# A nanobody against a bacterial nucleotide pyrophosphohydrolase

A tryptophan stands out on the helical surface of this bacterial nucleotide pyrophosphohydrolase, a large aromatic ring in a site rich in aspartate and glutamate. A nanobody (VHH) facing this site was varied through mutants, each made from and compared with the best design so far. All structures were predicted by computer, and all outcomes were calculated from their interfaces rather than measured.

Target sequence: MADTVTLTISRDEAIVLHEWLARVVDDENAEGIEETLEDDAEVWALDAVLILLEQALDEPLSENFEKILKGARKRLKDANGPWPWDAGGEEQAP

Starting nanobody: EVQLVESGGGLVQPGGSLRLSCAASGFTRFIPGNIHWVRRAPGKGEELVARIRMQIGETYYADSVKGRFTISADISKNTAYLQMNSLRVEDTAVYYCARGRYSSSGGISIDYFKHWGQGTLVTVSS

Numbering runs sequentially along each chain, without an antibody scheme. In the first binding loop, CDR1, Ile31 and Pro32 initially rested against target Asn29 and Trp44, respectively. Arg53 in CDR2 formed salt bridges with target Asp47 and Glu54, as did Arg101 in CDR3 with target Glu19 and Asp27.

## Arg51Met

The replacement Arg51Met greatly reduced predicted binding. Arg51, in CDR2, had only grazed target Leu61, yet with neutral methionine the nanobody could not be placed reliably. So faint a contact did not explain the loss; the arginine may have supported the nanobody's own structure.

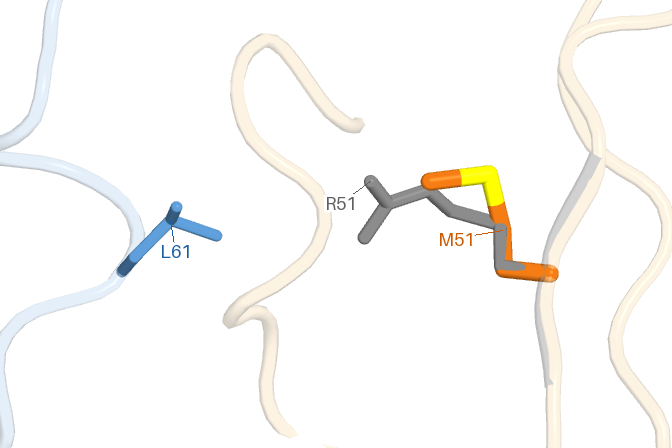
Arg51Met overlaid on the earlier pose, with the old side chain in gray, the new one in orange and target Leu61 in blue. Here and below, any dashes link polar atoms that lie close in one sampled model; some don't hold up in repeat predictions, and the text doesn't count them.

## Gly106His

Gly106His, in CDR3, was computed to be unfavorable. The glycine had lightly brushed target Leu61, Ser62 and Glu63, and the mutant had no dependable binding position. Glycine allows backbone turns that other residues resist, so histidine may have strained or crowded the loop.

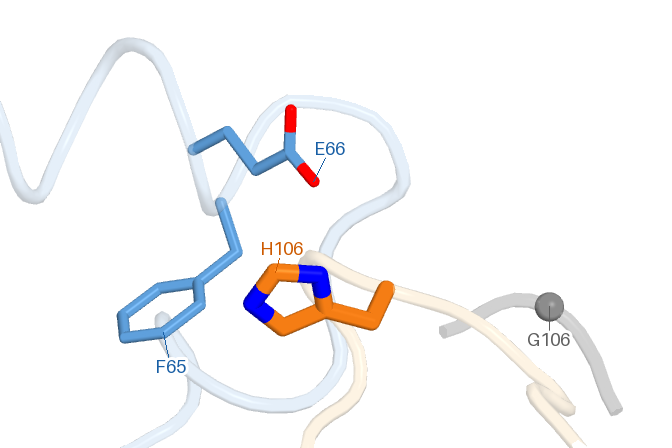
Gly106His overlaid on the earlier pose, with target Phe65 and Glu66.

## Asn34His, Tyr102Ala and Ser103Tyr

With Asn34His, Tyr102Ala and Ser103Tyr, the modelled interaction got much stronger. Binder Asn34 had hydrogen-bonded to target Glu54, whereas His34 bonded to target Asp26 through both backbone and side chain. Histidine can donate a hydrogen bond, which suits a carboxylate. Binder Tyr102 had lain against target Glu54 and Leu61 and bonded to the Glu54 backbone; the small alanine only skimmed target Pro60 and Leu61. Binder position 103 stayed peripheral, adding a faint contact with target Asp27 to one with Leu61.

Elsewhere, binder Val2 gained contact with target Asn29 and a backbone hydrogen bond to Glu31. Binder Ile31 reached target Ala30, while Arg53 lost its packing against target Glu54 but kept the salt bridge. No single replacement could be credited, and all three were carried forward in the best design so far.

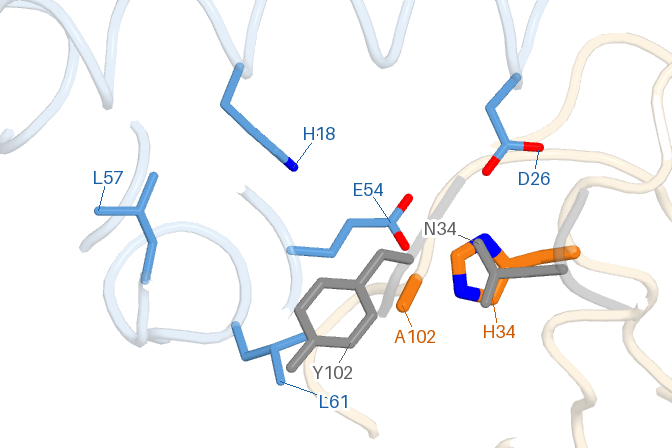
Tyr102Ala and Asn34His, with target His18, Asp26, Glu54, Leu57 and Leu61.

## Arg29Lys, Arg53Lys and Arg101His

Together, Arg29Lys, Arg53Lys and Arg101His were expected to hurt badly. Each arginine had paired with target acids: Arg29 with Asp40, Arg53 with Asp47 and Glu54, and Arg101 with Glu19 and Asp27. No trustworthy complex emerged. Lysine keeps the charge but lacks arginine's flat array of hydrogen-bond donors, and histidine is shorter and mostly neutral, so any of these pairings may have suffered.

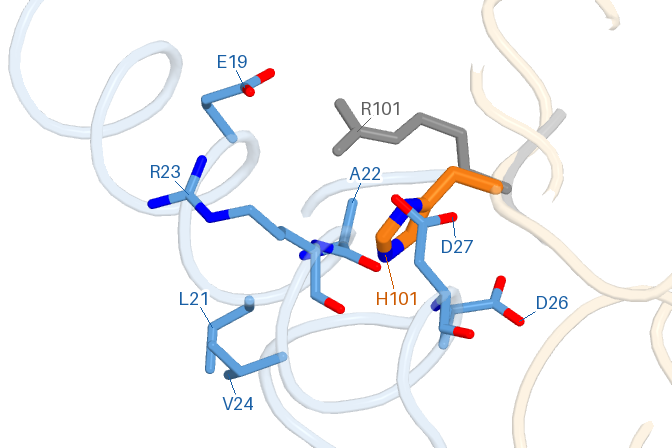
Arg101His overlaid on the earlier pose, with target residues including Glu19, Ala22, Arg23 and Asp27.

## Arg29Ser, Ile31Ser and Ile108Tyr

With Arg29Ser, Ile31Ser and Ile108Tyr, predicted binding was sharply reduced. Binder Ile31 had nestled among target Val25, Asn29, Ala30, Val43, Trp44 and Asp47, while binder Ile108 had no lasting contact. The mutant's placement was uncertain. The serines removed both a nonpolar side chain and the charge facing target Asp40, a plausible cost, though the tyrosine could also have contributed.

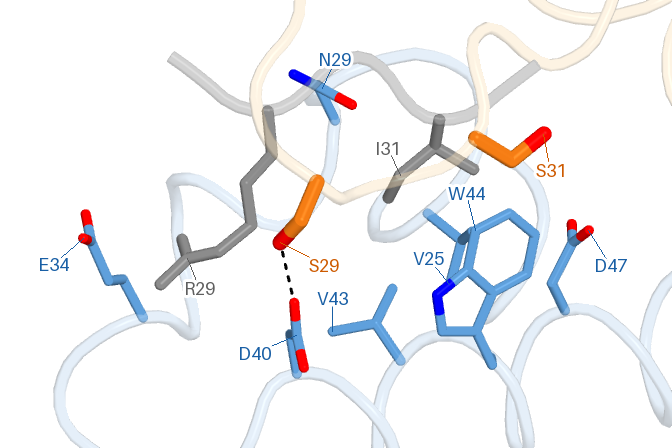
Ile31Ser and Arg29Ser, with target residues including Val25, Asp40, Val43 and Trp44.

## Ser104Arg

Ser104Arg was computed to be strongly unfavorable. The CDR3 serine had sat at the fringe of target Leu61 and Glu63. Arginine instead formed a salt bridge with target Asp27, while binder Val2 lost its backbone hydrogen bond to target Glu31. These changes did not readily explain so large a drop, although the new arginine may have competed with binder Arg101 for the same acid.

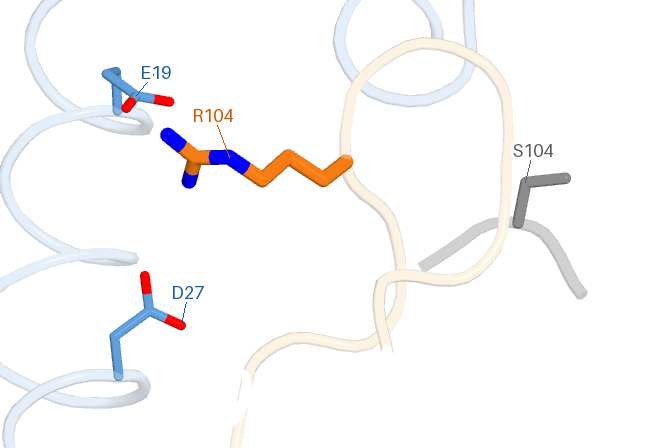
Ser104Arg with target Glu19 and Asp27, the old binder overlaid on the new pose.

## Ile31Leu, Gln55Gly and Gly106Ser

Ile31Leu, Gln55Gly and Gly106Ser together made the modelled interaction weaker. Binder Leu31 did not maintain isoleucine's contacts around target Trp44, and Gly55 gave up glutamine's contact with target Ile51. Binder Ser106 gained a hydrogen bond to target Glu63, but Arg29 lost its backbone bond to target Asn29. The losses apparently outweighed the new polar contact.

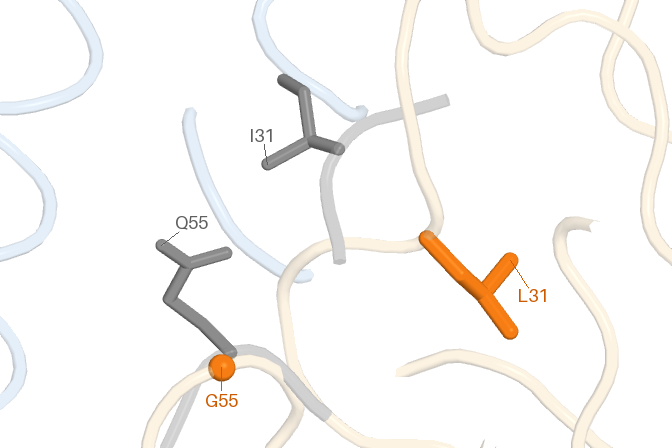
Ile31Leu and Gln55Gly, the old binder overlaid on the new pose, with no target residue near enough to draw.

## Arg29Gln, Arg53Ile and Arg99Lys

The mutant carrying Arg29Gln, Arg53Ile and Arg99Lys was computed to be highly unfavorable. Binder Gln29 leaned on target Trp44 but had no salt bridge to Asp40. Binder Ile53 lost the bridges to target Asp47 and Glu54, and Ile56 left target Ile51.

There were gains too: binder Lys99 formed a salt bridge with target Asp26, Gln55 hydrogen-bonded to target Asp47, and Tyr103 met target Phe65. These seemingly could not make up for the lost arginine pairings.

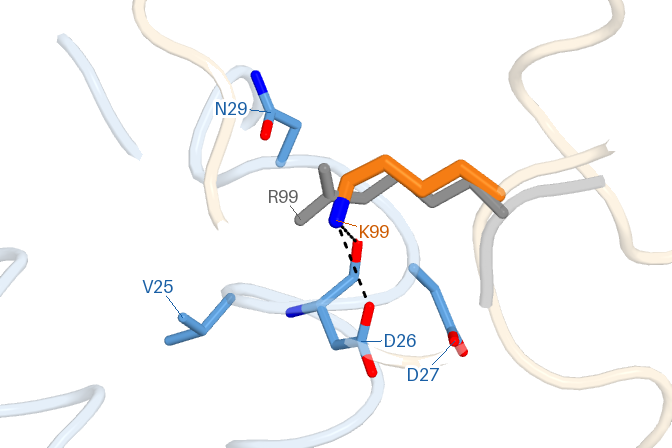
Arg99Lys, with target Val25, Asp26, Asp27 and Asn29.

## Tyr103Phe, Ser104Thr and Lys114Ile

Tyr103Phe, Ser104Thr and Lys114Ile made the modelled interaction much weaker. All three original CDR3 residues had been marginal: Tyr103 near target Asp27 and Leu61, Ser104 near target Leu61 and Glu63, and Lys114 near target Asp27 and Glu28. The mutant had no convincing placement, which those light contacts did not explain.

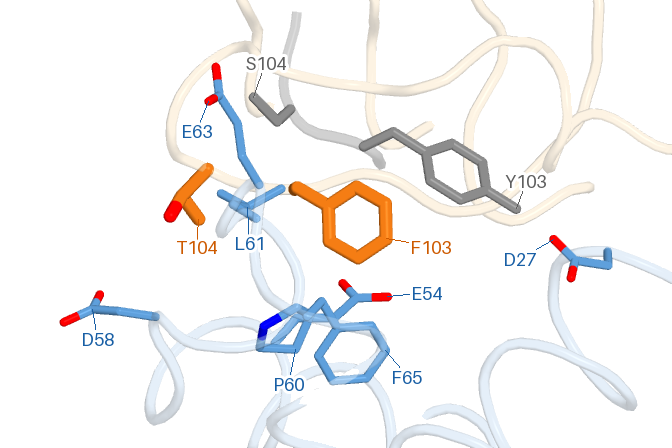
Ser104Thr and Tyr103Phe overlaid on the earlier pose, with target residues including Asp27, Leu61 and Glu63.

## Arg29Tyr

Arg29Tyr was expected to hurt. The CDR1 arginine had made a salt bridge with target Asp40 and a backbone hydrogen bond to target Asn29, whereas tyrosine scarcely reached target Glu34. Binder Lys114 gained a salt bridge with target Glu31, apparently too little to compensate. A neutral ring seemed a poor match for this acidic patch.

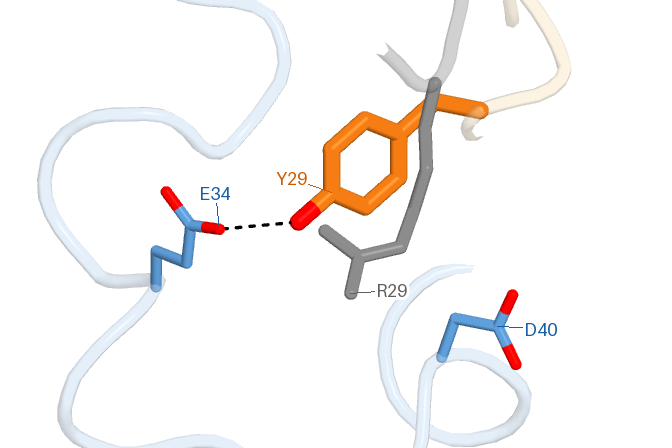
Arg29Tyr, with target Glu34 and Asp40.

## His34Tyr, Gln55Arg and Ala102Tyr

With His34Tyr, Gln55Arg and Ala102Tyr, predicted binding was greatly reduced. Binder His34 had bonded to target Asp26, Gln55 had rested on target Ile51, and Ala102 had skimmed target Pro60 and Leu61. The new complex could not be modelled with confidence. Every side chain grew, so crowding was possible, but its source could not be isolated.

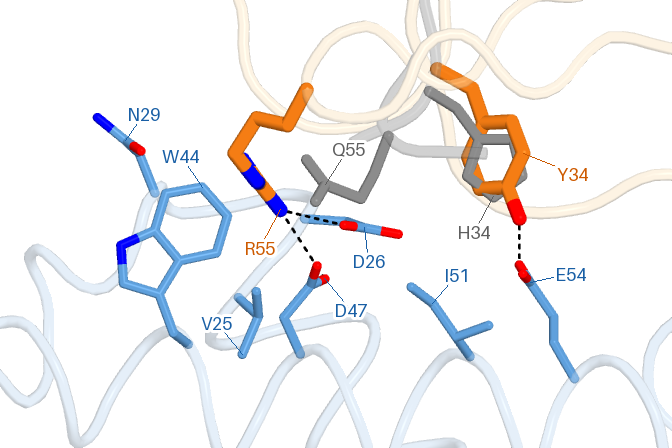
Gln55Arg and His34Tyr, with target residues including Asp26, Asp47, Ile51 and Glu54.

## Pro32Leu

Pro32Leu improved predicted binding. The CDR1 proline had contacted only target Trp44, whereas leucine also reached target Val25, Val43 and Asp47. Its longer, branched side chain probably filled this largely nonpolar patch more completely.

Binder Arg29 gained contact with target Val43, and Ser104 hydrogen-bonded to the backbone of target Leu61. Binder Val2 let go of target Asn29 and Glu31, and Ile31 left target Val25. The mutant became the best design so far, and Leu32 was carried forward.

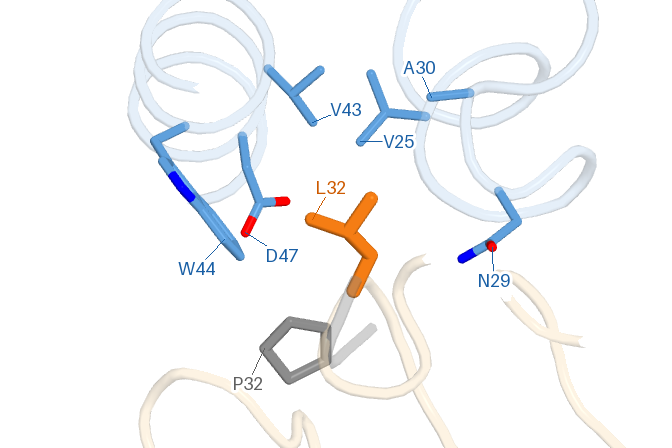
Pro32Leu, with target Val25, Asn29, Ala30, Val43, Trp44 and Asp47.

## Arg29Ser

On its own, Arg29Ser was computed to be unfavorable. The arginine now bridged to target Glu34 and Asp40 and lay against Val43. Serine kept only the backbone hydrogen bond to target Asn29, a residue that also lost its contact with binder Arg99. As with tyrosine, the result suggested that a long, positive side chain mattered here.

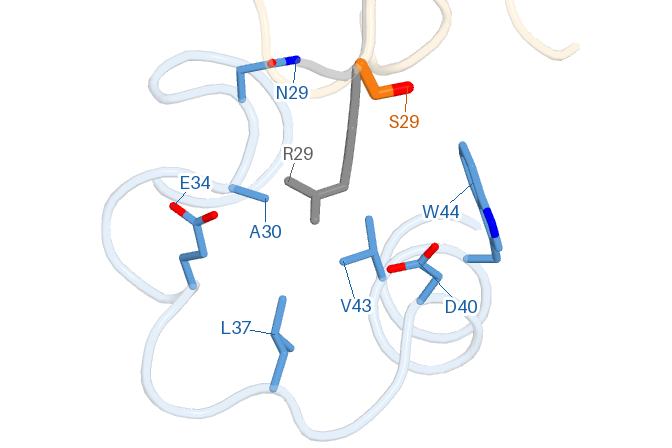
Arg29Ser, with target residues including Asn29, Glu34, Asp40 and Val43.

## Arg53Lys

With Arg53Lys alone, the modelled interaction got far weaker. Arginine had spanned target Asp47 and Glu54 while lying against Ile51, and the lysine mutant found no reliable position. Charge was conserved, so arginine's reach and hydrogen-bonding geometry were probably what counted.

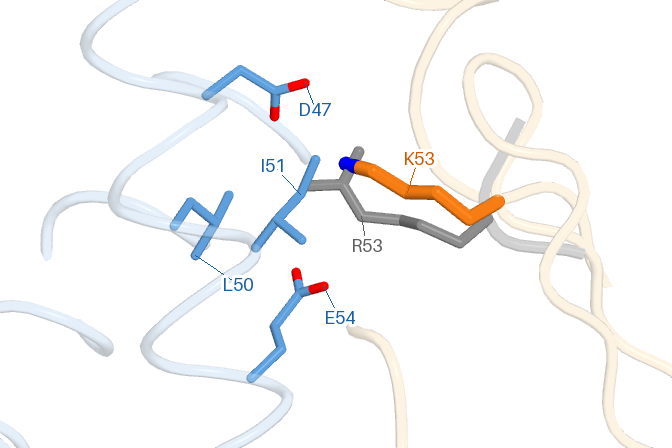
Arg53Lys overlaid on the earlier pose, with target Asp47, Leu50, Ile51 and Glu54.

## Arg101Thr

Arg101Thr was expected to hurt severely. Threonine kept the contacts with target Ala22 and Asp27, including the backbone hydrogen bond, added one with Asp26, and removed a positive charge near target Arg23. However, the salt bridges to target Glu19 and Asp27 vanished. Binder Lys114 gained contact with target Asp27, while binder Phe27 and Arg99 came away from target Asn29. The bridges were probably worth more than the relief from repulsion.

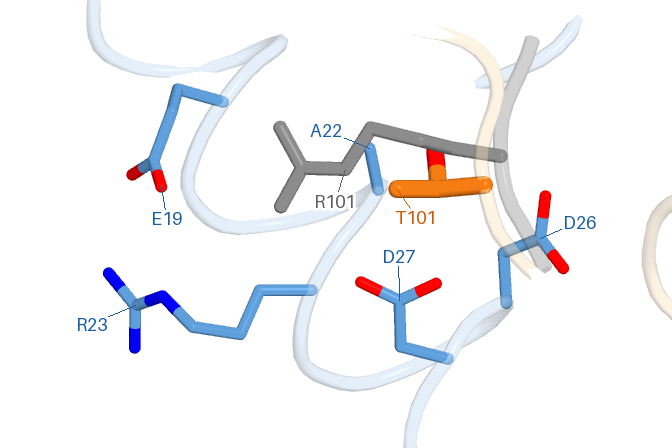
Arg101Thr, with target Glu19, Ala22, Arg23, Asp26 and Asp27.

## Arg53Trp

Arg53Trp heavily reduced predicted binding. Unlike arginine, tryptophan cannot form salt bridges with target Asp47 and Glu54, and the mutant's position was left unresolved. Along with the lysine and isoleucine mutants, this suggested that neither charge nor nonpolar bulk alone sufficed beside target Ile51.

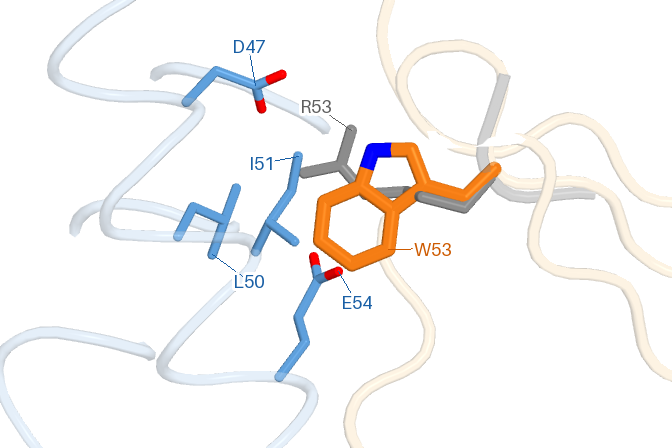
Arg53Trp overlaid on the earlier pose, with target Asp47, Leu50, Ile51 and Glu54.

## Leu32Lys, Arg51Trp and Arg101Lys

The combination of Leu32Lys, Arg51Trp and Arg101Lys was computed to be very unfavorable. No credible arrangement of the complex emerged. The mutant put a charge where leucine had met target Val25, Val43 and Trp44, removed the arginine near target Leu61, and shortened the partner of target Glu19 and Asp27. Any of these could have been responsible.

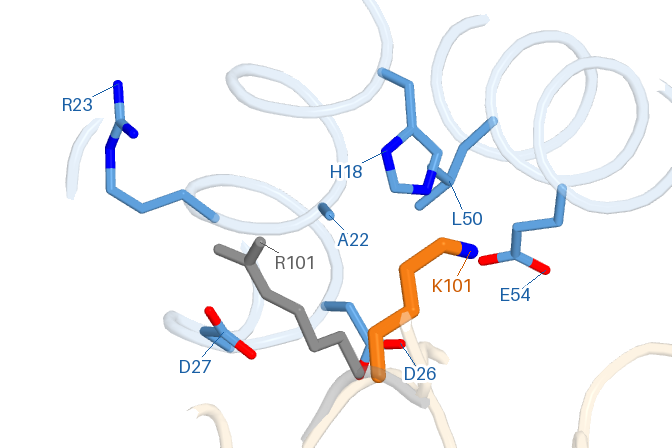
Arg101Lys overlaid on the earlier pose, with target residues including Ala22, Arg23, Asp26 and Asp27.

## The final design

The best design overall carried Pro32Leu, Asn34His, Tyr102Ala and Ser103Tyr. Its predicted binding was much improved over the start, and its interface was modelled with moderate confidence.

Final sequence: EVQLVESGGGLVQPGGSLRLSCAASGFTRFILGHIHWVRRAPGKGEELVARIRMQIGETYYADSVKGRFTISADISKNTAYLQMNSLRVEDTAVYYCARGRAYSSGGISIDYFKHWGQGTLVTVSS

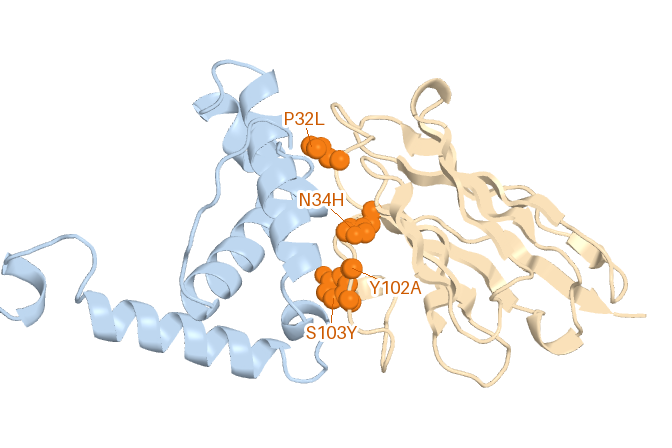
The whole final complex, with the target in pale blue, the binder in pale orange and side chains changed from the start as orange spheres.

## What the predictions favored

The predictions favored arginines matched to particular target acids: binder Arg53 for Asp47 and Glu54, Arg101 for Glu19 and Asp27, and Arg29 for Glu34 and Asp40. They also favored nonpolar side chains around target Trp44, supplied by binder Leu32 with Ile31 beside it. Binder His34, hydrogen-bonded to target Asp26, was favored as part of a set with Ala102 and Tyr103.

The models argued against replacing those arginines, even with lysine at position 53, and against adding another at binder position 104. They also advised care with binder Arg51 and Gly106, where replacements reduced predicted binding although the originals had hardly met the target.